Student: How does a binder grip a surface where an exposed tryptophan and a valine lie among charged side chains and open loop backbone?

Tutor: It has to cover the greasy parts while satisfying the polar groups around them. That is the problem posed by this site on Rpo11, a subunit of archaeal RNA polymerase. Every structure and binding effect here is computed rather than measured.

Student: The target sequence is: MKVKVVENKTNELKVELDDSTICEALRKELWEDKALVQASYSRKHPIENPILLIQTEGKSAKKALQDAVARLEKKNDEFAKALKAAVK

The starting nanobody, numbered sequentially along its chain, is: QVQLVESGGGLVQAGGSLRLSCAASGSISGALRSGWYRQAPGKQRELVAAITSAGGTLYADSVKGRFTISRDNAKNTVYLQMNSLKPGDTAVYYCNLVYYIRGDYEDYWGQGTQVTVSS

Computed backbone of the complex, before any changes:
Amino acid sequence: MKVKVVENKTNELKVELDDSTICEALRKELWEDKALVQASYSRKHPIENPILLIQTEGKSAKKALQDAVARLEKKNDEFAKALKAAVK
Amino acid sequence: QVQLVESGGGLVQAGGSLRLSCAASGSISGALRSGWYRQAPGKQRELVAAITSAGGTLYADSVKGRFTISRDNAKNTVYLQMNSLKPGDTAVYYCNLVYYIRGDYEDYWGQGTQVTVSS
């Protein structure tokens, strides 16, 4: 998985991701944060990587992305535990 | 303190439309974020639609293409236009506003309005 920072401002972050599924998961998770003003992604051509745009107020865009990643990690851990219990 | 009052809910046939309004007691122009949530009996409250100060929007997958969020800053009102309603849209709908003031996020909720979609 490659992450390329296209723009890095305190309240505006643009990152290029090589996985559209992760990009969509991050976008949805970012909207759970009260600080979020914008989370969207686009690509100019179907074969190009998506660019995730993150805009925030108060909390920095970097922090909001880090918090979104942390929440996704927690959800993944909880799923793994639930799956293990269910398929015993 | 901002108080929110939802209106426009009711009973409607499947395929019908409703427009929800959320009237705020204070200015919404300073709100970072405005949203509509819904909660059906026995389920968790879920985000339906949000619109931000930058004009960004989010819709739940289940309502995308059918619902439209908008706001009127002059009337201090947030709207949810609901078209092509389905029985699965039956829920109490809540309005939410989020402000960022002096380093703190302050959010306000209405008491909700019931939407019931019959088949």

The first trial is Tyr105His, in the nanobody's CDR3. The tyrosine packs against target Lys34 and Ala35 and hydrogen-bonds to the backbone of Glu57 and Lys59.

Tutor: Predicted affinity decreases sharply, and no reliable binding pose emerges. The smaller, more polar histidine probably neither reaches that backbone nor packs as well.

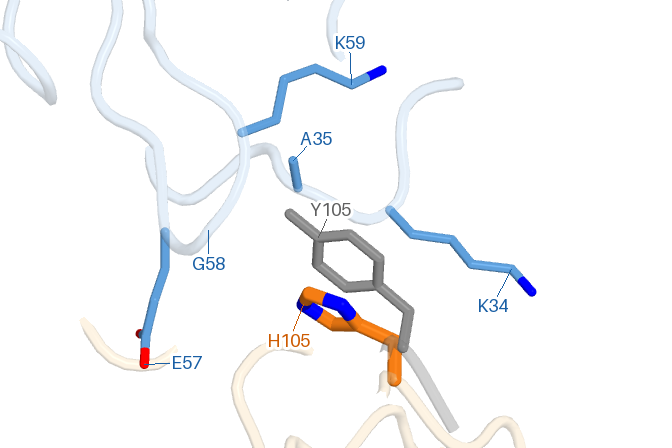
Tyr105His overlaid on the earlier pose near Lys34, Ala35 and Glu57, with the old side chain gray, the new one orange and target residues blue. Dashes in these pictures mark polar contacts in a single prediction; the text goes by what most predictions agree on, which may be fewer bonds.

Student: What about Tyr105Asp, replacing those same contacts?

Tutor: It is a far poorer predicted binder, again without a dependable pose. A short carboxylate offers little nonpolar surface, and target Glu57 may repel it.

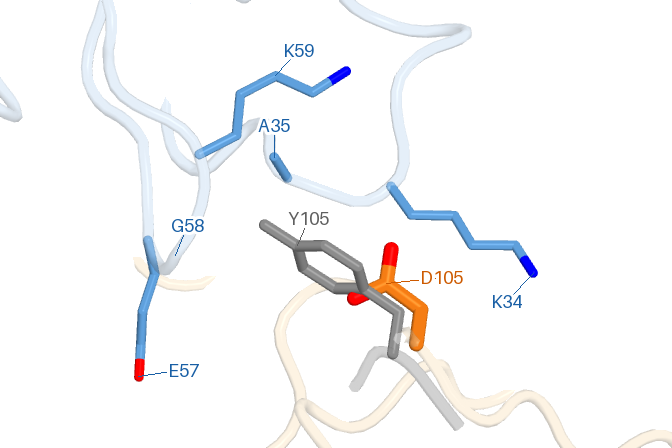
Tyr105Asp overlaid on the earlier pose near Lys34 and Glu57.

Student: Tyr100Asn changes another CDR3 tyrosine, which rests against target Gly58.

Tutor: That is predicted to impair binding, leaving the placement uncertain. Glycine exposes flat backbone, which a broad ring probably covers better than a small amide.

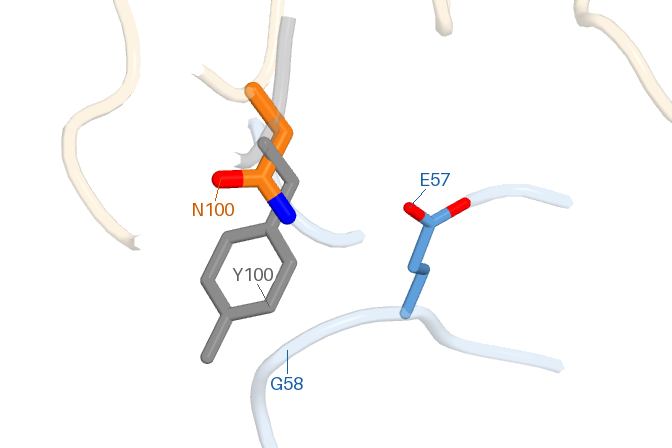
Tyr100Asn beside Glu57 and Gly58.

Student: And Tyr100Gln, a longer amide at that Gly58 contact?

Tutor: It is expected to reduce affinity greatly, with no convincing complex. Extra reach apparently cannot replace the ring.

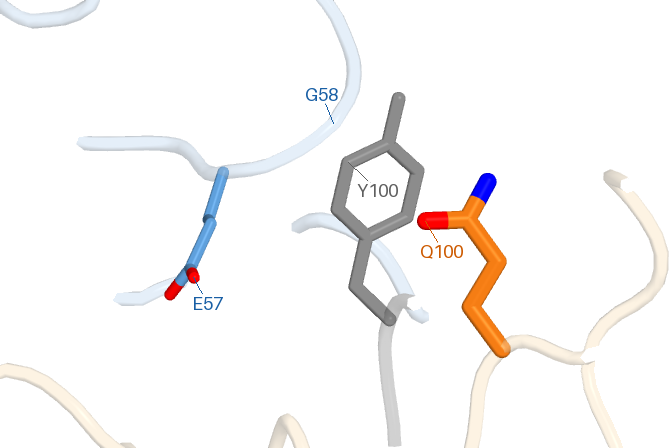
Tyr100Gln beside Glu57 and Gly58.

Student: Next is Arg33Met/Thr52Val. Arg33, in CDR1, packs on target Trp31 and hydrogen-bonds to the backbone of Trp31 and Asp33. Thr52, in CDR2, contacts target Trp31 and Val37, hydrogen-bonding to the latter's backbone.

Tutor: Predicted affinity decreases steeply, and the pose is unresolved. Both changes remove hydrogen-bonding groups, a plausible cause, though their effects cannot be separated here.

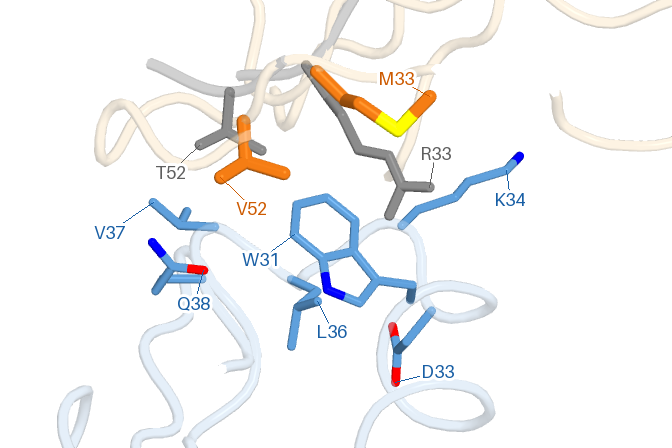
Arg33Met/Thr52Val overlaid on the earlier pose near Trp31, Asp33 and Val37.

Student: What of Ser53Val/Thr57Phe in CDR2? Ser53 only grazes target Val37 and Glu57, and Thr57 grazes target Trp31.

Tutor: The pair makes a poorer predicted binder, with no trustworthy pose. Such faint original contacts do not explain the loss or show which change is responsible.

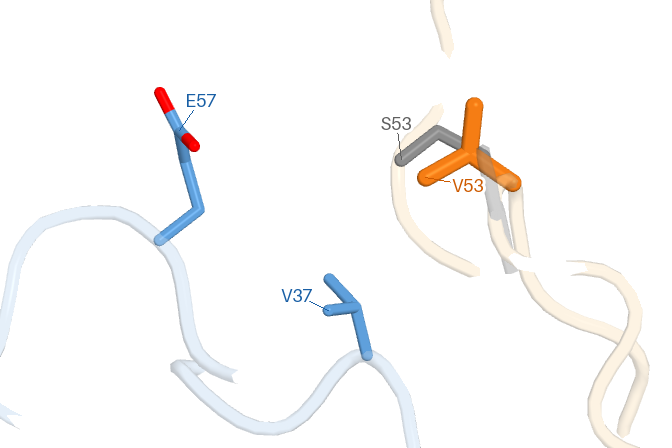
Ser53Val beside Val37 and Glu57.

Student: Thr52Trp enlarges the residue that touches target Trp31 and bonds to the Val37 backbone.

Tutor: It is predicted to impair binding severely, and no clear pose forms. The indole probably crowds this spot while sacrificing the threonine hydroxyl.

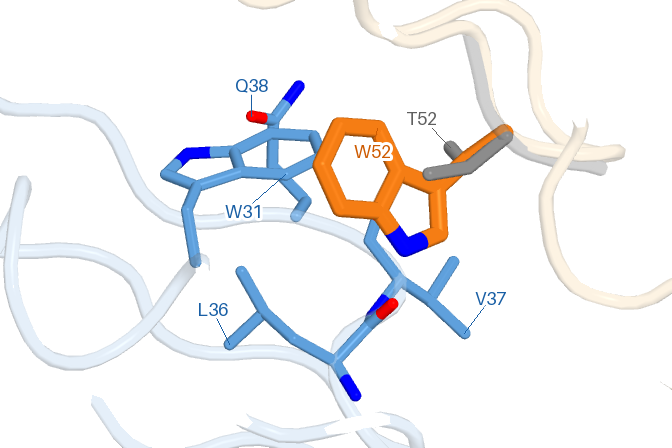
Thr52Trp overlaid on the earlier pose near Trp31 and Val37.

Student: Then comes Leu32Phe/Arg33Asn. Leu32, in CDR1, lies against target Val37 and Glu57, while Arg33 holds the backbone of Trp31 and Asp33.

Tutor: Expect much reduced affinity, with the docking in doubt. Asparagine may be too short for those bonds or phenylalanine too bulky; neither is isolated.

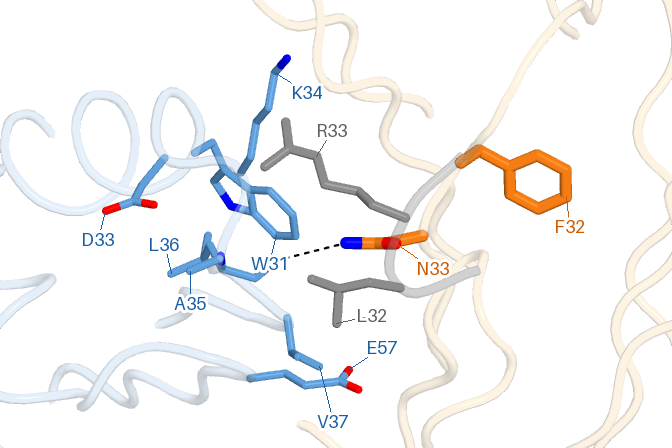
Leu32Phe/Arg33Asn near Trp31, Asp33, Val37 and Glu57.

Student: Tyr105Phe keeps the ring that meets target Lys34 and Ala35 but drops the hydroxyl.

Tutor: Predicted affinity decreases, and the pose is unreliable. Phenylalanine probably gives up the backbone bonds to target Glu57 and Lys59 without compensation.

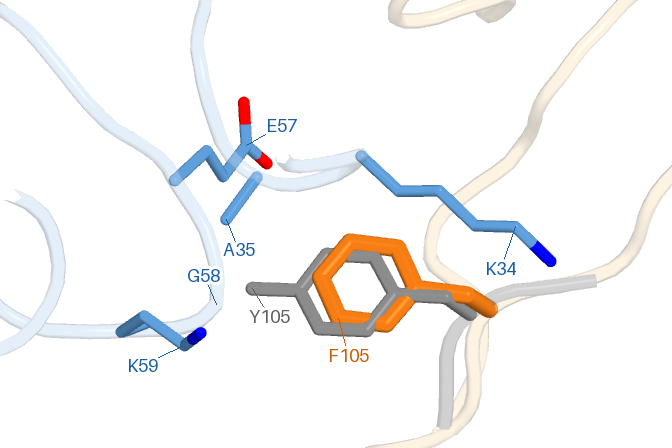
Tyr105Phe near Lys34, Ala35, Glu57 and Lys59.

Student: How about Leu32Ile, reshaping the side chain against target Val37 and Glu57?

Tutor: This is a better predicted binder and becomes the working design. Ile32 keeps the Glu57 contact but loses Val37. Arg33 now also packs on target Lys34 and bonds to the Leu36 backbone, so isoleucine's branching may seat CDR1 more favorably.

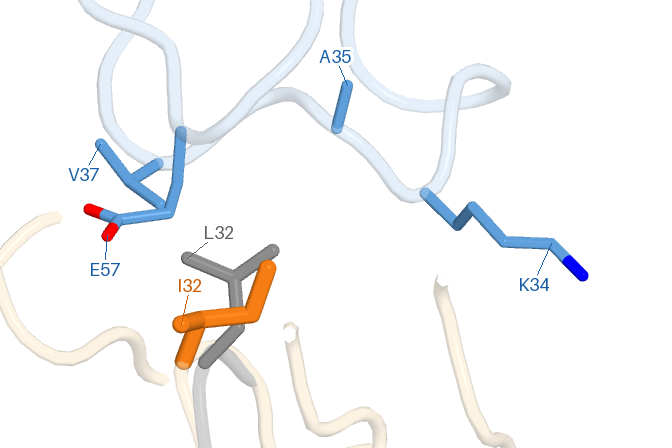
Leu32Ile beside Val37 and Glu57.

Student: Tyr105Phe returns on this background, where the tyrosine packs on target Lys34, Ala35 and Glu57 and retains both backbone bonds.

Tutor: It is again predicted to impair binding. Phenylalanine keeps the packing and adds target Gly58, but both hydrogen bonds vanish, as does Arg33's bond to Leu36. The added contact apparently does not repay those losses.

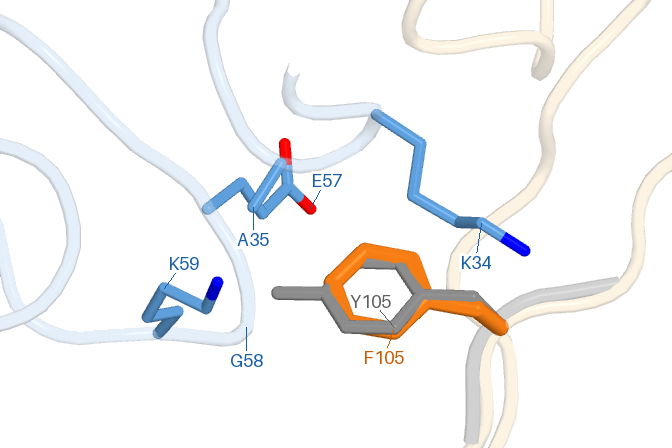
Tyr105Phe near Lys34, Ala35, Glu57 and Gly58.

Student: Ile32Lys puts a positive charge where isoleucine touches target Glu57.

Tutor: Predicted affinity decreases drastically, with no credible pose. A nearby acid does not guarantee a salt bridge, and this position probably suits a compact nonpolar residue.

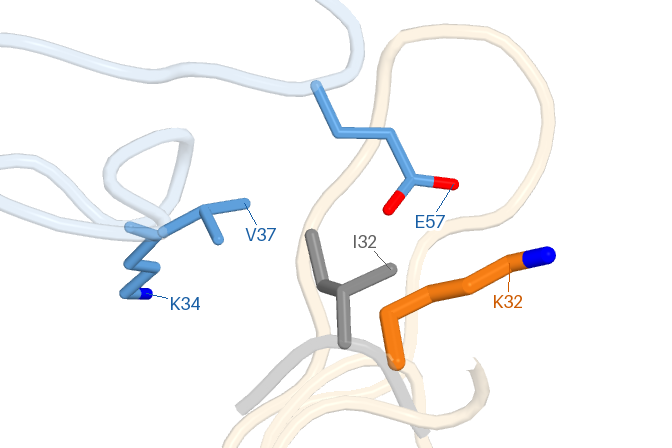
Ile32Lys near Lys34, Val37 and Glu57.

Student: Now Arg33His. The arginine packs on target Trp31 and Lys34 and bonds to the backbone of Trp31, Asp33 and Leu36.

Tutor: That gives a much poorer predicted binder of uncertain placement. Histidine probably lacks the length and donors to engage several backbone carbonyls at once.

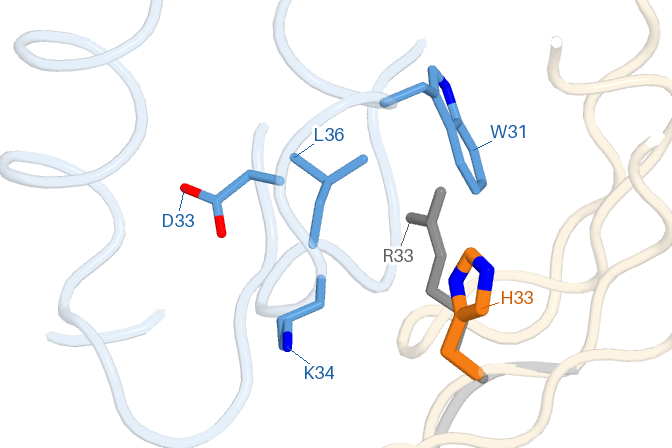
Arg33His overlaid on the earlier pose near Trp31, Asp33 and Leu36.

Student: Arg33Ile/Leu58Ser replaces the same arginine along with a CDR2 leucine lying against target Trp31.

Tutor: Together they are expected to reduce affinity heavily, and no pose is well supported. Lost backbone bonds, thinner cover over the tryptophan, or both could be responsible.

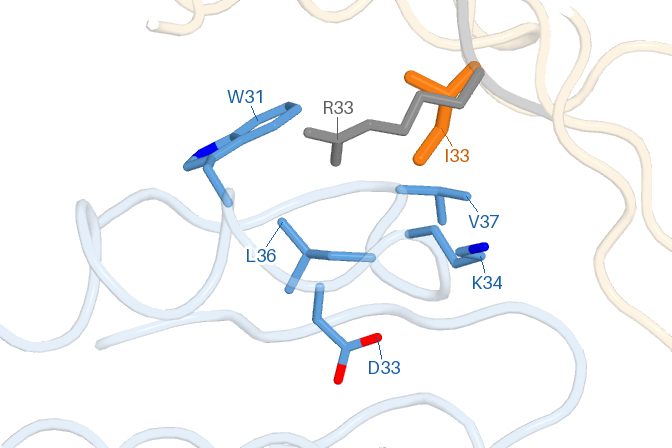
Arg33Ile overlaid on the earlier pose near Trp31, Asp33 and Leu36.

Student: What about Ile32Tyr/Tyr105His? Both old residues touch target Glu57, and Tyr105 also bonds to that loop's backbone.

Tutor: Predicted affinity decreases strongly, without a settled pose. Histidine was already costly alone on the starting design, so this says little about Tyr32.

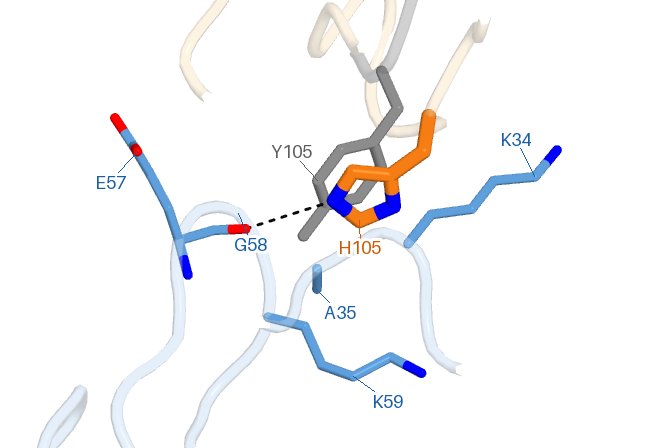
Tyr105His near Lys34, Glu57 and Lys59.

Student: Tyr105Trp offers a larger ring where tyrosine meets target Lys34, Ala35 and Glu57.

Tutor: It is predicted to impair binding badly, with no dependable geometry. The indole may be too wide to fit between these target loops.

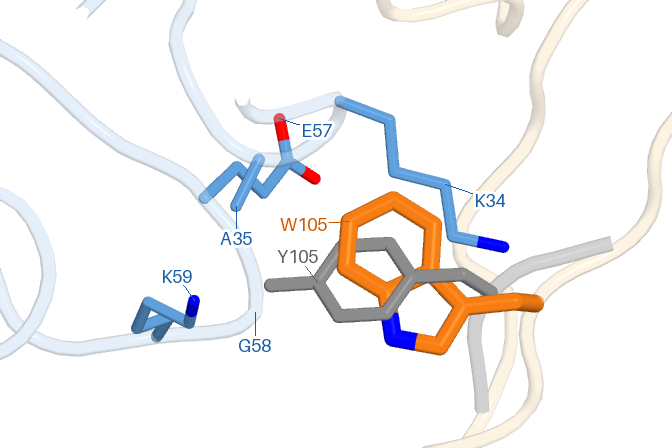
Tyr105Trp near Lys34, Ala35, Glu57 and Gly58.

Student: And Arg33Met alone, at the residue bonding to target Trp31, Asp33 and Leu36?

Tutor: It is a far poorer predicted binder, lacking a reliable pose. Methionine keeps a long, flexible chain, which suggests that arginine's charged, hydrogen-bonding tip is what matters.

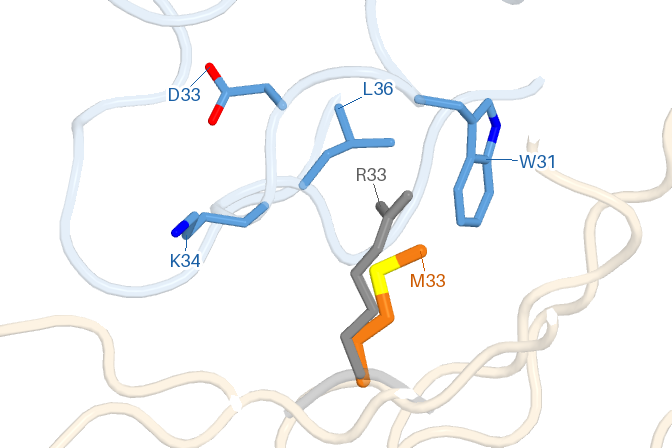
Arg33Met overlaid on the earlier pose near Trp31, Asp33 and Leu36.

Student: Thr57Tyr changes the CDR2 threonine that just brushes target Trp31.

Tutor: Predicted affinity increases, and the change joins Ile32 in the working design. Tyrosine also merely brushes Trp31, so the contacts do not explain the gain.

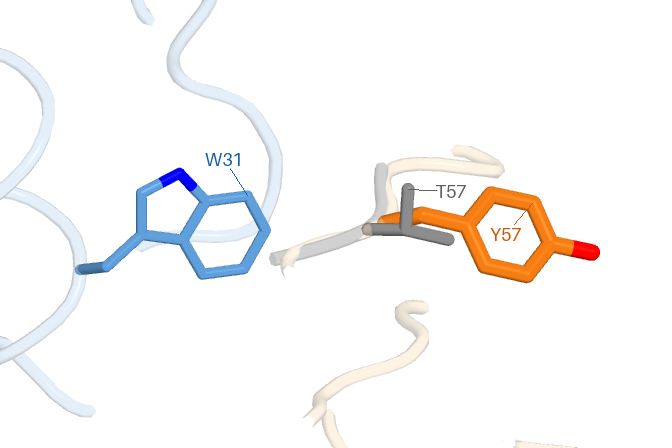
Thr57Tyr near Trp31.

Student: Next, Leu58Met/Tyr105Leu. Leu58 packs on target Trp31, while Tyr105 contacts target Lys34, Ala35 and Glu57 and makes its two backbone bonds.

Tutor: The pair is expected to enhance affinity, and both are kept. Met58 still lies against Trp31. Leu105 packs on target Lys34, Ala35 and Gly58 without the hydrogen bonds, and Ile32 gains contact with target Val37. A better nonpolar fit may offset the lost bonds, but neither change can be credited alone.

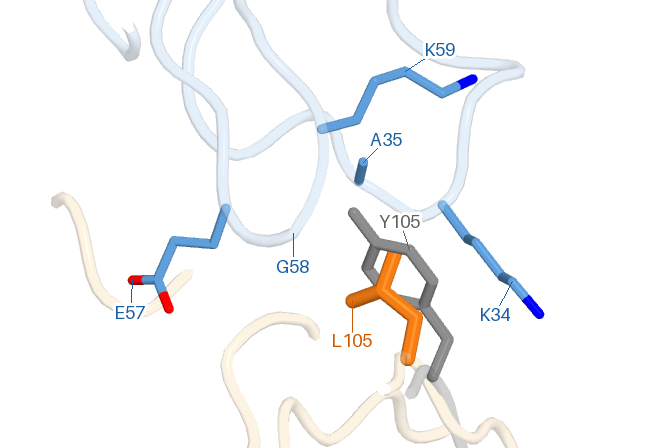
Tyr105Leu near Lys34, Ala35 and Gly58.

Student: Which design is best overall?

Tutor: The one carrying Leu32Ile/Thr57Tyr/Leu58Met/Tyr105Leu, a far better predicted binder than the start, with a confidently modelled interface.

Its sequence is: QVQLVESGGGLVQAGGSLRLSCAASGSISGAIRSGWYRQAPGKQRELVAAITSAGGYMYADSVKGRFTISRDNAKNTVYLQMNSLKPGDTAVYYCNLVYYIRGDLEDYWGQGTQVTVSS

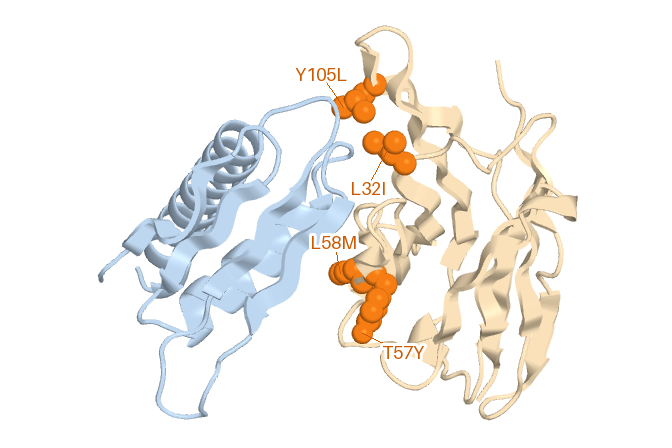
The final complex, with the target pale blue, the binder pale orange and side chains differing from the start as orange spheres.

Student: So what does this target want from a binder?

Tutor: The predictions favor surrounding target Trp31 with nonpolar surface, here from binder Leu47, Ala50, Thr52 and Met58, while satisfying the nearby backbone. Arg33 does that with its long, multi-donor side chain, and every variant replacing it fares far worse. Position 52 appears to suit a small hydroxyl-bearing residue, and position 32 a compact, branched one against target Val37 and Glu57. Tyrosine is favored at binder position 100, over target Gly58, and at 57 for unclear reasons.

Position 105 needs to pack on target Lys34 and Ala35, with either tyrosine and its backbone bonds or leucine, seen only alongside Met58. Binder Asp107 and Asp61 form salt bridges with target Lys34 and Lys28, though neither is tested. The predictions disfavor lysine at 32, tryptophan at 52, amides at 100, and histidine, aspartate, phenylalanine or tryptophan at 105.